Mutations at the interface of a nanobody and a YdhG-like protein

A tryptophan, the only one at the binding site, lay in a loop of the target, a YdhG-like domain-containing protein from Actinomycetes. The site also held a tyrosine, histidines and arginines, spread over strands and loops. All structures and changes in binding described here were predicted by computation, and none was measured.

Target sequence: MTTIDELVAGLDDERRETATRLCTLLDSALPEASARVYHGHPVWLDEARPVAGFKPFPRYVTFMIWNAEPIDDTSGTLVPGARMSTVKYAAAEEIDEALVRDWLARSAGVRGA

Starting nanobody: QVQLVESGGGLVQAGGSLKVSCAASGRDLNYYDTAWFRQAPGKEREFVSGIHIFGDTYYADSVKGRFTISRDNTKNTVSLQMDSLKPEDTAVYYCAATNNFESDDFTASRFSYWGQGTQVTVSS

The two are predicted to dock like this:
């Protein structure tokens, strides 16, 4: 029902700037994915499999990557989890696009198994 | 694709506790919404509790405060701890999963993968 554009437009200025940059980055990095809002989260799906997404909160945007295997992140920026890794961005300037693309490439290189 | 097998059902006295578990194989549950449904004789299958892929948990009003759903990603299981059991909780409990993200409701028709069910009987 709610589109990603509608969700993003409803955010305060700082959250909207961060979310907009993530949308642009994810559309570019995952050109074959379908994107939609699922349960309040913009999510990029590869044939029904979630790949990446984010959730805006009052003071930050949580970015998430679903991964079957741990992502090797020597930067220490990703918070690892059993099923997804996350990072919280308080501002768009905190997003390191090259690093995010590297994380996505590592996660996408081993599709489901 | 994903196969689900429930365990842990049984006979318990009213006021007691029981834990049912659902082991998944073939696919990793972290890519699915998961839920417990139950069906008493002569009644339609009803939602009990669920978890969306983001980890948020949900409960039917009739079980809220008494039941706790949990997911163990390492063991690829989803479990339901049932406390303060009542005779009305008597049913076959089914584990279910879906990767249909066109909607986020816990309607049984949205769920594509089902276990065989485990019987829970609560005596007075």
């Amino acid at each position: 029902m709610t589109t990603i554009d509608e969700l993003v437009a409803g955010l305060d200025d700082e959250r909207r700037e961060t979310a907009t940059r993530l949308c642009t980055l994810l559309d570019s990095a995952l050109p074959e994915a379908s994107a939609r809002v699922y349960h309040g989260h913009p999510v990029w799906l590869d044939e029904a499999r979630p790949v990446a997404g984010f959730k805006p909160f009052p003071r930050y945007v949580t970015f998430m990557i679903w991964n079957a295997e741990p992502i090797d992140d020597t930067s220490g920026t990703l918070v690892p989890g059993a099923r997804m890794s996350t990072v919280k961005y308080a501002a768009a300037e905190e997003i390191d696009e090259a690093l995010v693309r590297d994380w996505l490439a590592r996660s996408a290189g081993v599709r489901g198994a | 694709q994903v196969q689900l097998v429930e365990s842990g059902g049984g006979l318990v006295q009213a006021g007691g506790s029981l834990k049912v578990s659902c082991a998944a194989s073939g696919r990793d549950l972290n890519y699915y919404d998961t839920a417990w449904f139950r069906q008493a004789p002569g009644k339609e299958r009803e939602f009990v509790s669920g978890i969306h892929i983001f980890g948020d948990t949900y409960y039917a009003d009739s079980v809220k405060g008494r039941f706790t759903i949990s997911r163990d990603n390492t063991k690829n299981t989803v479990s339901l701890q049932m406390d303060s059991l009542k005779p009305e909780d008597t049913a076959v409990y089914y584990c279910a999963a879906t990767n249909n993200f066109e909607s986020d409701d816990f309607t049984a028709s949205r769920f594509s993968y089902w276990g065989q069910g485990t019987q829970v009987t609560v005596s007075s």

Residues were numbered sequentially along each chain, without an antibody numbering scheme. Each step mutated the running best, initially the starting nanobody, and was compared with it.

The first step, p.Ile53Arg in CDR2, made the modelled interaction much weaker. Isoleucine had rested against the target's Tyr38, Pro50 and Trp66, whereas the variant could not be placed with confidence. A long, charged side chain probably suited these rings poorly.

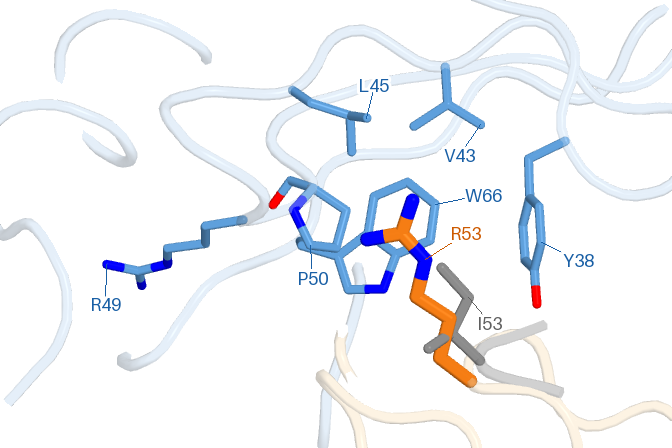
The p.Ile53Arg variant is laid onto the earlier pose near target Tyr38, Pro50 and Trp66, with the old side chain gray, the new one orange and target residues blue. Throughout, dashed lines are the polar contacts of just the one model drawn; the discussion ignores those that don't recur across predictions.

Combining p.Asp28Tyr in CDR1, p.Ile53Ser in CDR2 and p.Asp104Asn in CDR3 weakened the modelled interaction greatly. No reliable pose emerged. Binder Asp28 had lacked a steady contact, while Asp104 had touched target Tyr38 and hydrogen-bonded to His39. Serine offered less nonpolar surface than isoleucine, but the three effects could not be separated.

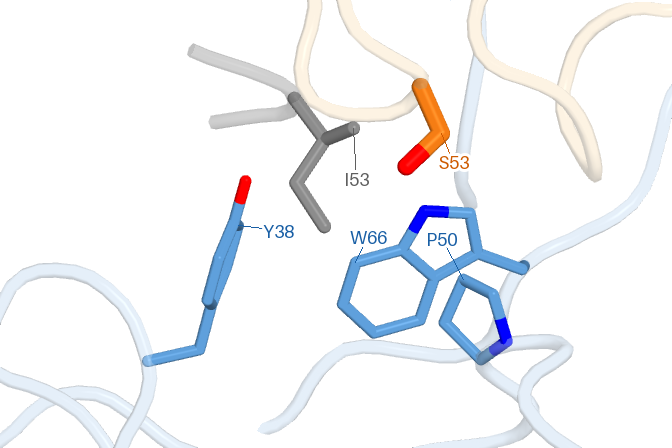
The p.Ile53Ser mutation is shown with target Tyr38, Pro50 and Trp66.

With p.Asn30Tyr in CDR1, the modelled interaction was essentially unchanged. Tyrosine still lay against target Arg83 but lacked asparagine's hydrogen bonds to it, and binder Arg71 no longer sat close to that like charge. Loss and relief may have cancelled, and the mutation was not kept.

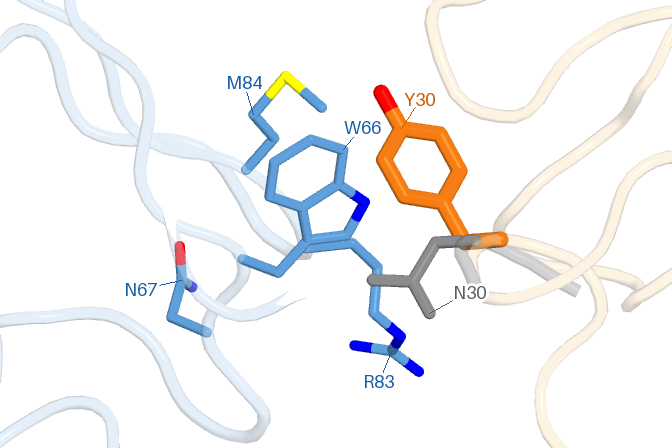
The p.Asn30Tyr mutation is shown with target Trp66, Asn67, Arg83 and Met84.

The CDR1 mutation p.Asp33His left the modelled interaction far weaker. Aspartate had hydrogen-bonded to target Tyr38, and with histidine the pose became uncertain. A bulkier, largely neutral ring was presumably a poor substitute for a compact carboxylate.

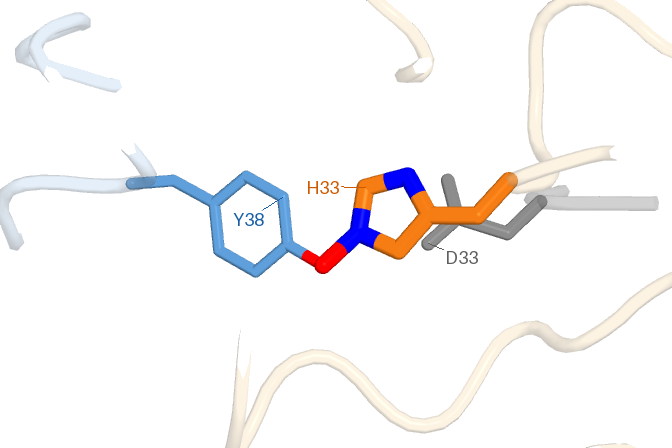
The p.Asp33His mutation is shown beside target Tyr38.

After p.Tyr31Asn, also in CDR1, the modelled interaction was weaker. Tyrosine had covered the target's Arg49, Pro50 and Trp66 and hydrogen-bonded to Arg49 and the Ala68 backbone. The variant had no dependable pose, perhaps because a small amide could not span that surface.

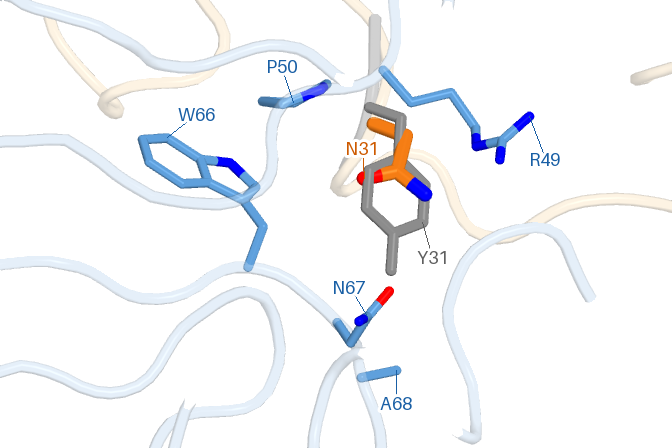
The p.Tyr31Asn mutation is shown with target Arg49, Pro50, Trp66 and Ala68.

Introducing p.Ile51Asp into CDR2 made the modelled interaction much stronger. Isoleucine had made no steady target contact, but aspartate formed a salt bridge with target Arg83, and the backbone of binder His52 gained a hydrogen bond to the same arginine. Pairing that positive charge probably explained the gain. This variant became the running best.

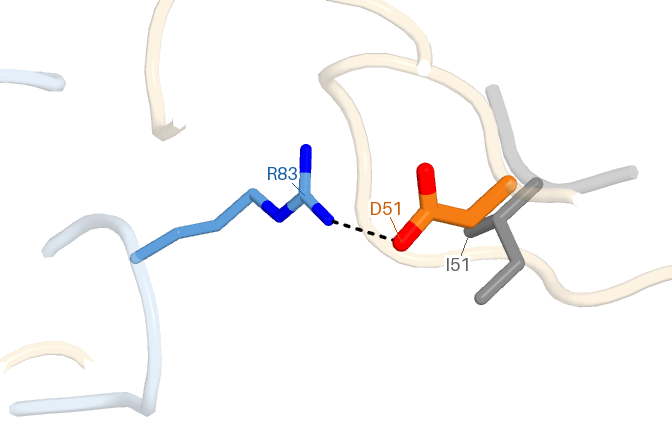
The p.Ile51Asp mutation is shown beside target Arg83.

Nearby in CDR2, p.Ile53Gln weakened the modelled interaction sharply. Isoleucine had met target Tyr38, Pro50 and Trp66, with backbone hydrogen bonds to Trp66 and Arg83, but glutamine gave no trustworthy pose. Since even an uncharged polar residue fared badly, the patch appeared to favor a hydrophobic one.

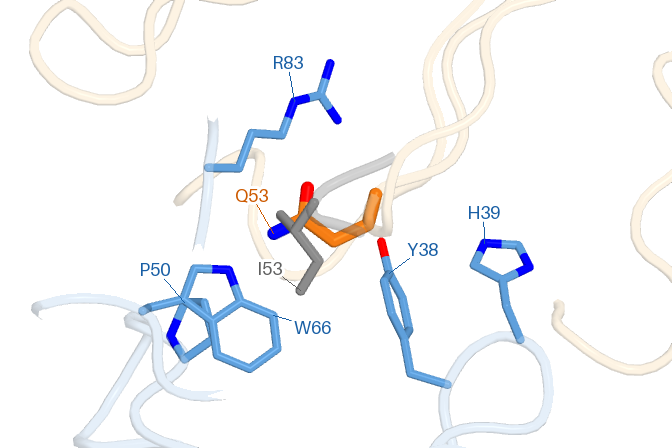
The p.Ile53Gln mutation is shown with target Tyr38, Pro50, Trp66 and Arg83.

The next step joined p.Asn30Asp and p.Tyr31Phe in CDR1 with p.Glu102Asp in CDR3, and the modelled interaction became much weaker. The original residues had respectively touched target Arg83, covered the patch around Pro50 and formed a salt bridge with Arg36. A shorter acid might have struggled to reach Arg36, but without a credible pose no single cause could be assigned.

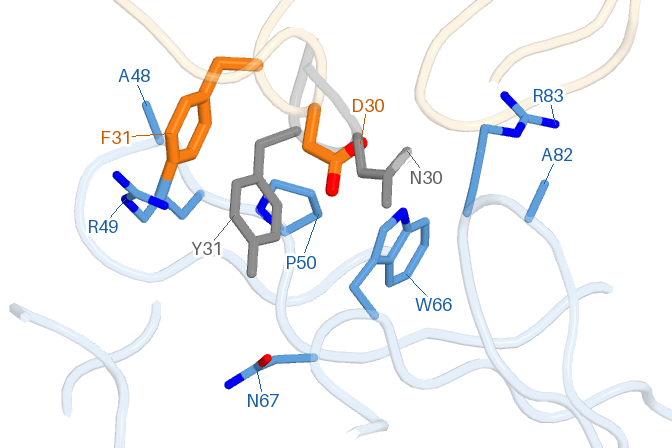
The p.Tyr31Phe and p.Asn30Asp mutations are shown with target Arg49, Pro50, Trp66 and Arg83.

For p.Asp51Tyr in CDR2, the modelled interaction was far weaker. Tyrosine only grazed target Arg83, and both the salt bridge and the backbone hydrogen bond from binder His52 disappeared. A regained bond from binder Tyr31 to the target's Ala68 backbone did not compensate, which supported the value of the charge pair.

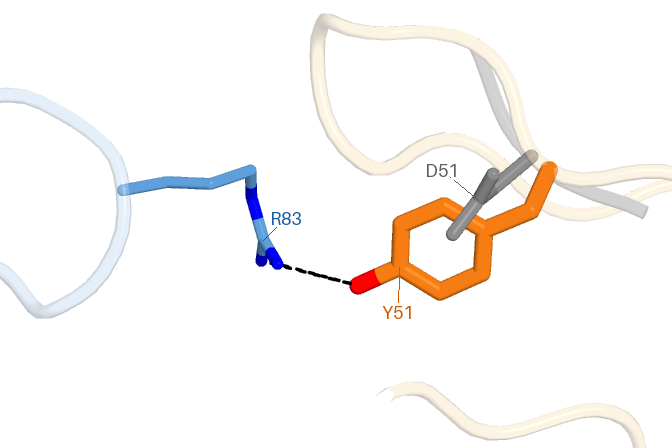
The p.Asp51Tyr mutation is shown beside target Arg83.

Together, p.Asn30Tyr and p.Tyr31Asp in CDR1 and p.Phe101Met in CDR3 greatly weakened the modelled interaction. The pose was unresolved. Two binder rings had been removed, Tyr31 from the target's Pro50 patch and Phe101 from target Tyr38 and Leu45. Either loss could have mattered, whereas tyrosine at binder position 30 had earlier been neutral alone.

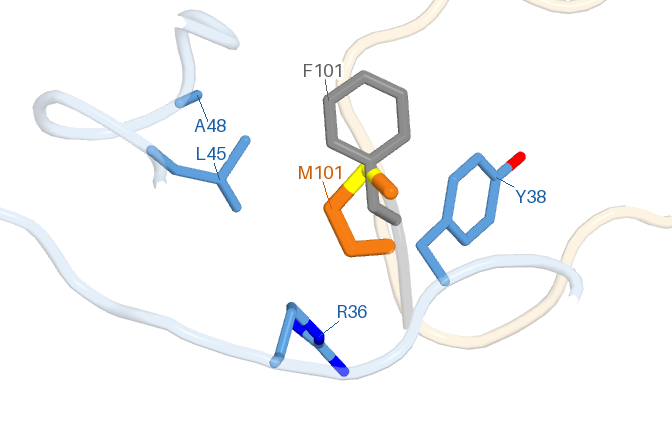
The p.Phe101Met variant is laid onto the earlier pose near target Arg36, Tyr38, Leu45 and Ala48.

The CDR3 mutation p.Ser103Tyr left the modelled interaction about as strong as before. Serine had hardly reached target Tyr38, whereas the new residue hydrogen-bonded to it through its backbone. Binder Asn30 gained a backbone bond to target Arg83, but binder His52 and Tyr58 lost bonds to target His39, and binder Glu102 lost its salt bridge. These changes seemed to balance, and the running best stood.

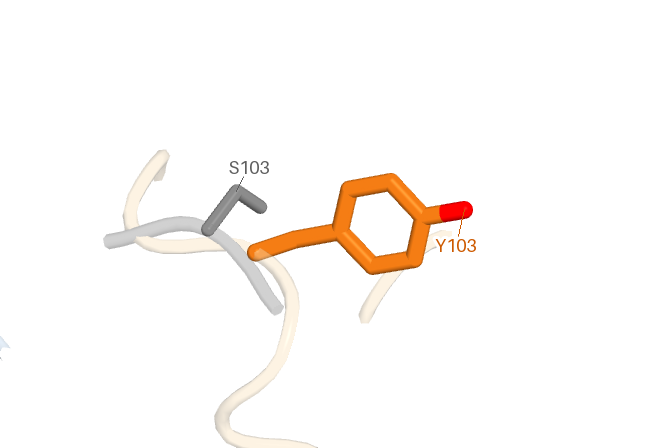
The p.Ser103Tyr mutation is shown, with no target residue close enough to be drawn.

With p.His52Asp in CDR2, the modelled interaction grew stronger. Aspartate lacked histidine's hydrogen bond to target His39 but kept the close contact and the backbone bond to Arg83. Binder Asp33 now bonded to His39, while binder Tyr58 and Asp104 ceased to. Binder Phe101 also reached target Ala48, and the backbone of binder Asn30 bonded to Arg83. A smaller, acidic residue may have let the loops settle against this basic site. The mutation was carried forward.

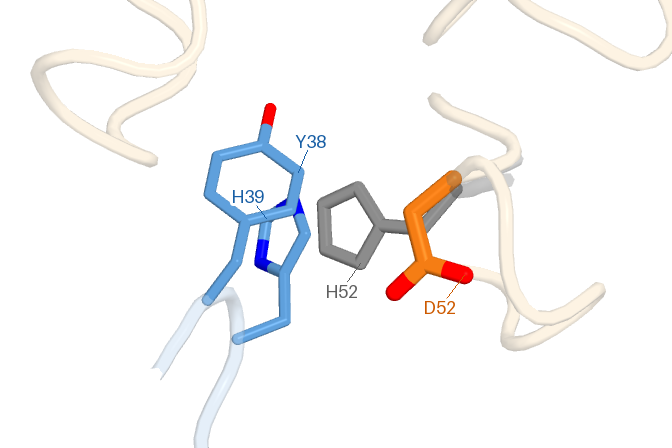
The p.His52Asp mutation is shown with target Tyr38 and His39.

Made alone, p.Asn30Asp in CDR1 weakened the modelled interaction. Aspartate lay against target Arg83 and bonded to it through the backbone just as asparagine had, so the contacts did not explain the decline. Although beside an arginine, this acid formed no salt bridge.

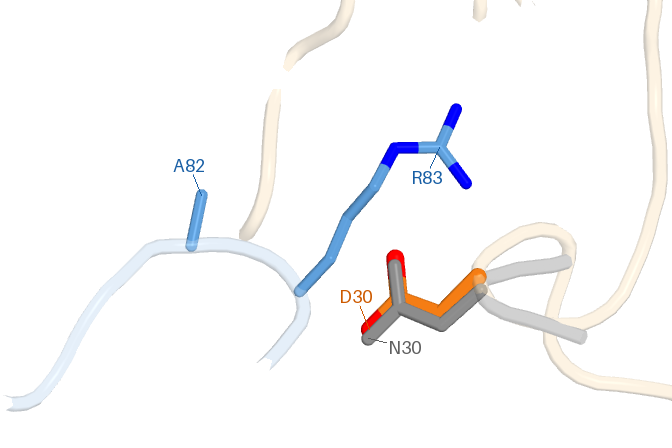
The p.Asn30Asp mutation is shown with target Ala82 and Arg83.

A weaker modelled interaction followed p.Gly55Tyr in CDR2. Glycine had just brushed target Arg83, and tyrosine did no more with Met84. The contacts offered little explanation, though the loop may have needed glycine's backbone freedom.

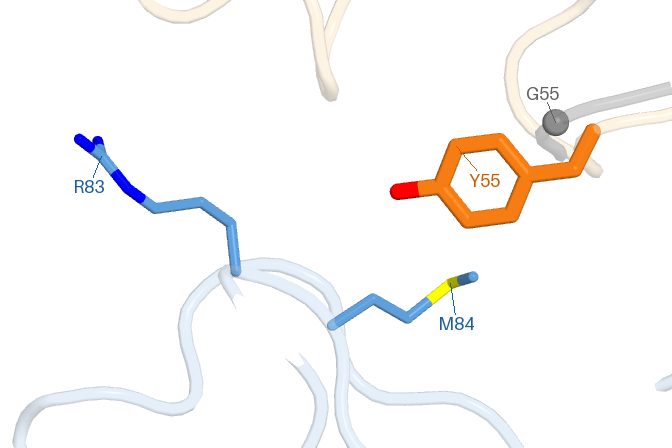
The p.Gly55Tyr mutation is shown with target Arg83 and Met84.

The combination of p.Tyr31Phe in CDR1, p.Tyr58His in CDR2 and p.Phe106Trp in CDR3 strengthened the modelled interaction. Binder Phe31 gave up the hydrogen bond to target Arg49 but still covered Arg49, Pro50 and Trp66, and added Asn67. Binder His58 remained marginal to target His39, while Trp106 lay against it as phenylalanine had. The backbone of binder Leu29 gained a bond to target Arg83. No mutation could be credited individually, although the hydroxyl at position 31 appeared dispensable. All three entered the running best.

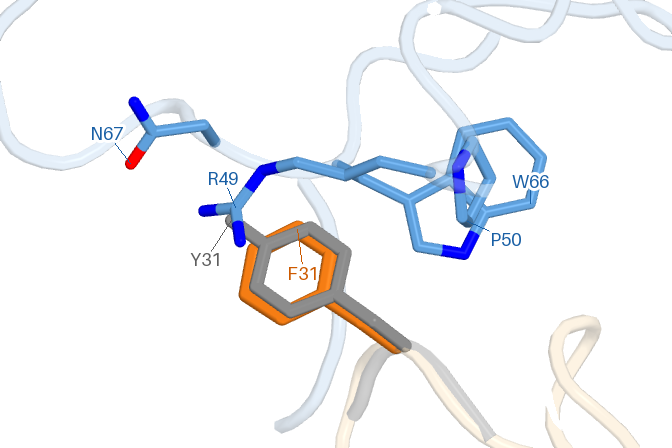
The p.Tyr31Phe mutation is shown with target Arg49, Pro50, Trp66 and Asn67.

In CDR1, p.Asp33Asn made the modelled interaction much weaker. Asparagine kept the hydrogen bond to target Tyr38 but lost the close fit against it and the bond to His39. Binder Asp52 and Phe54 also left His39, and Phe54 left target Lys55, despite new bonds elsewhere to Arg83 and Tyr38. As with histidine here, the missing carboxylate was a likely cause.

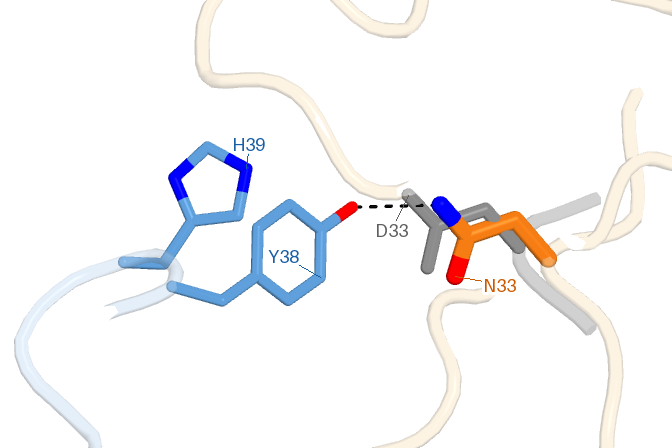
The p.Asp33Asn mutation is shown with target Tyr38 and His39.

When p.Asn30Tyr in CDR1, p.Asp51Glu in CDR2 and p.Phe101Glu in CDR3 were combined, the modelled interaction was far weaker. Binder Tyr30 and Glu51 kept their predecessors' contacts with target Arg83, but the backbone bonds to it from binder Leu29 and Asp52 vanished. Binder Glu101 gained a salt bridge with target Arg36 and lost contact with Pro50. Placing a charge against target Tyr38 and Leu45 may have been costly, as may lengthening the acid at position 51, but neither was isolated.

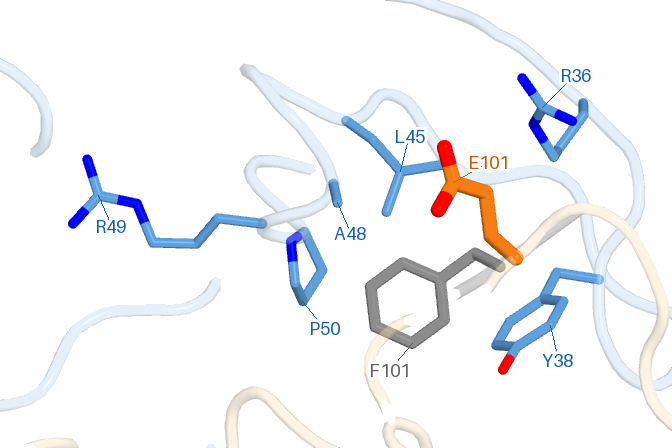
The p.Phe101Glu mutation is shown with target Arg36, Tyr38, Leu45 and Pro50.

The best design overall carried p.Tyr31Phe, p.Ile51Asp, p.His52Asp, p.Tyr58His and p.Phe106Trp. Its modelled interaction was much stronger than that of the starting nanobody, and its interface was predicted with confidence.

Final nanobody: QVQLVESGGGLVQAGGSLKVSCAASGRDLNFYDTAWFRQAPGKEREFVSGDDIFGDTHYADSVKGRFTISRDNTKNTVSLQMDSLKPEDTAVYYCAATNNFESDDWTASRFSYWGQGTQVTVSS

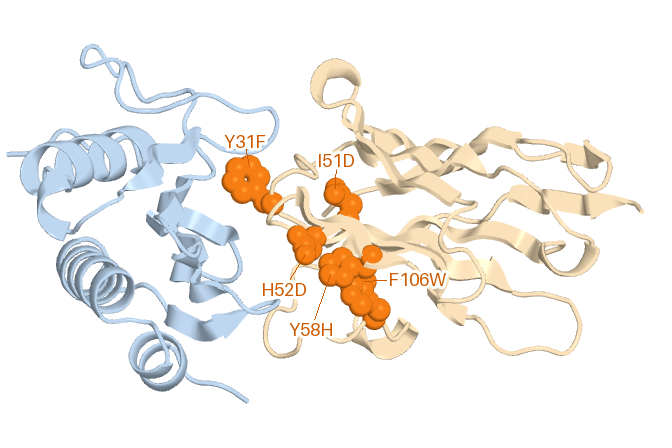
The whole final complex is shown with the target pale blue, the binder pale orange and the side chains that differ from the start as orange spheres.

Against this target, the predictions favored a hydrophobic core bordered by well-placed acids. On the binder, isoleucine at 53 and an aromatic ring at 31 covered the target's Pro50 and Trp66. Binder Phe54, never varied, and Phe101, varied only in combinations, extended that core around target Tyr38. Aspartate was favored at binder position 51 to pair with target Arg83, at 33 to bond with target Tyr38 and His39, and at 52 beside His39. Binder Glu102 and Asp56 paired with target Arg36 and Lys55, though neither was tested alone. The predictions disfavored polar or charged residues at binder position 53, small polar ones at 31, loss of the carboxylate at 33 or 51, aspartate at 30 and tyrosine in place of Gly55.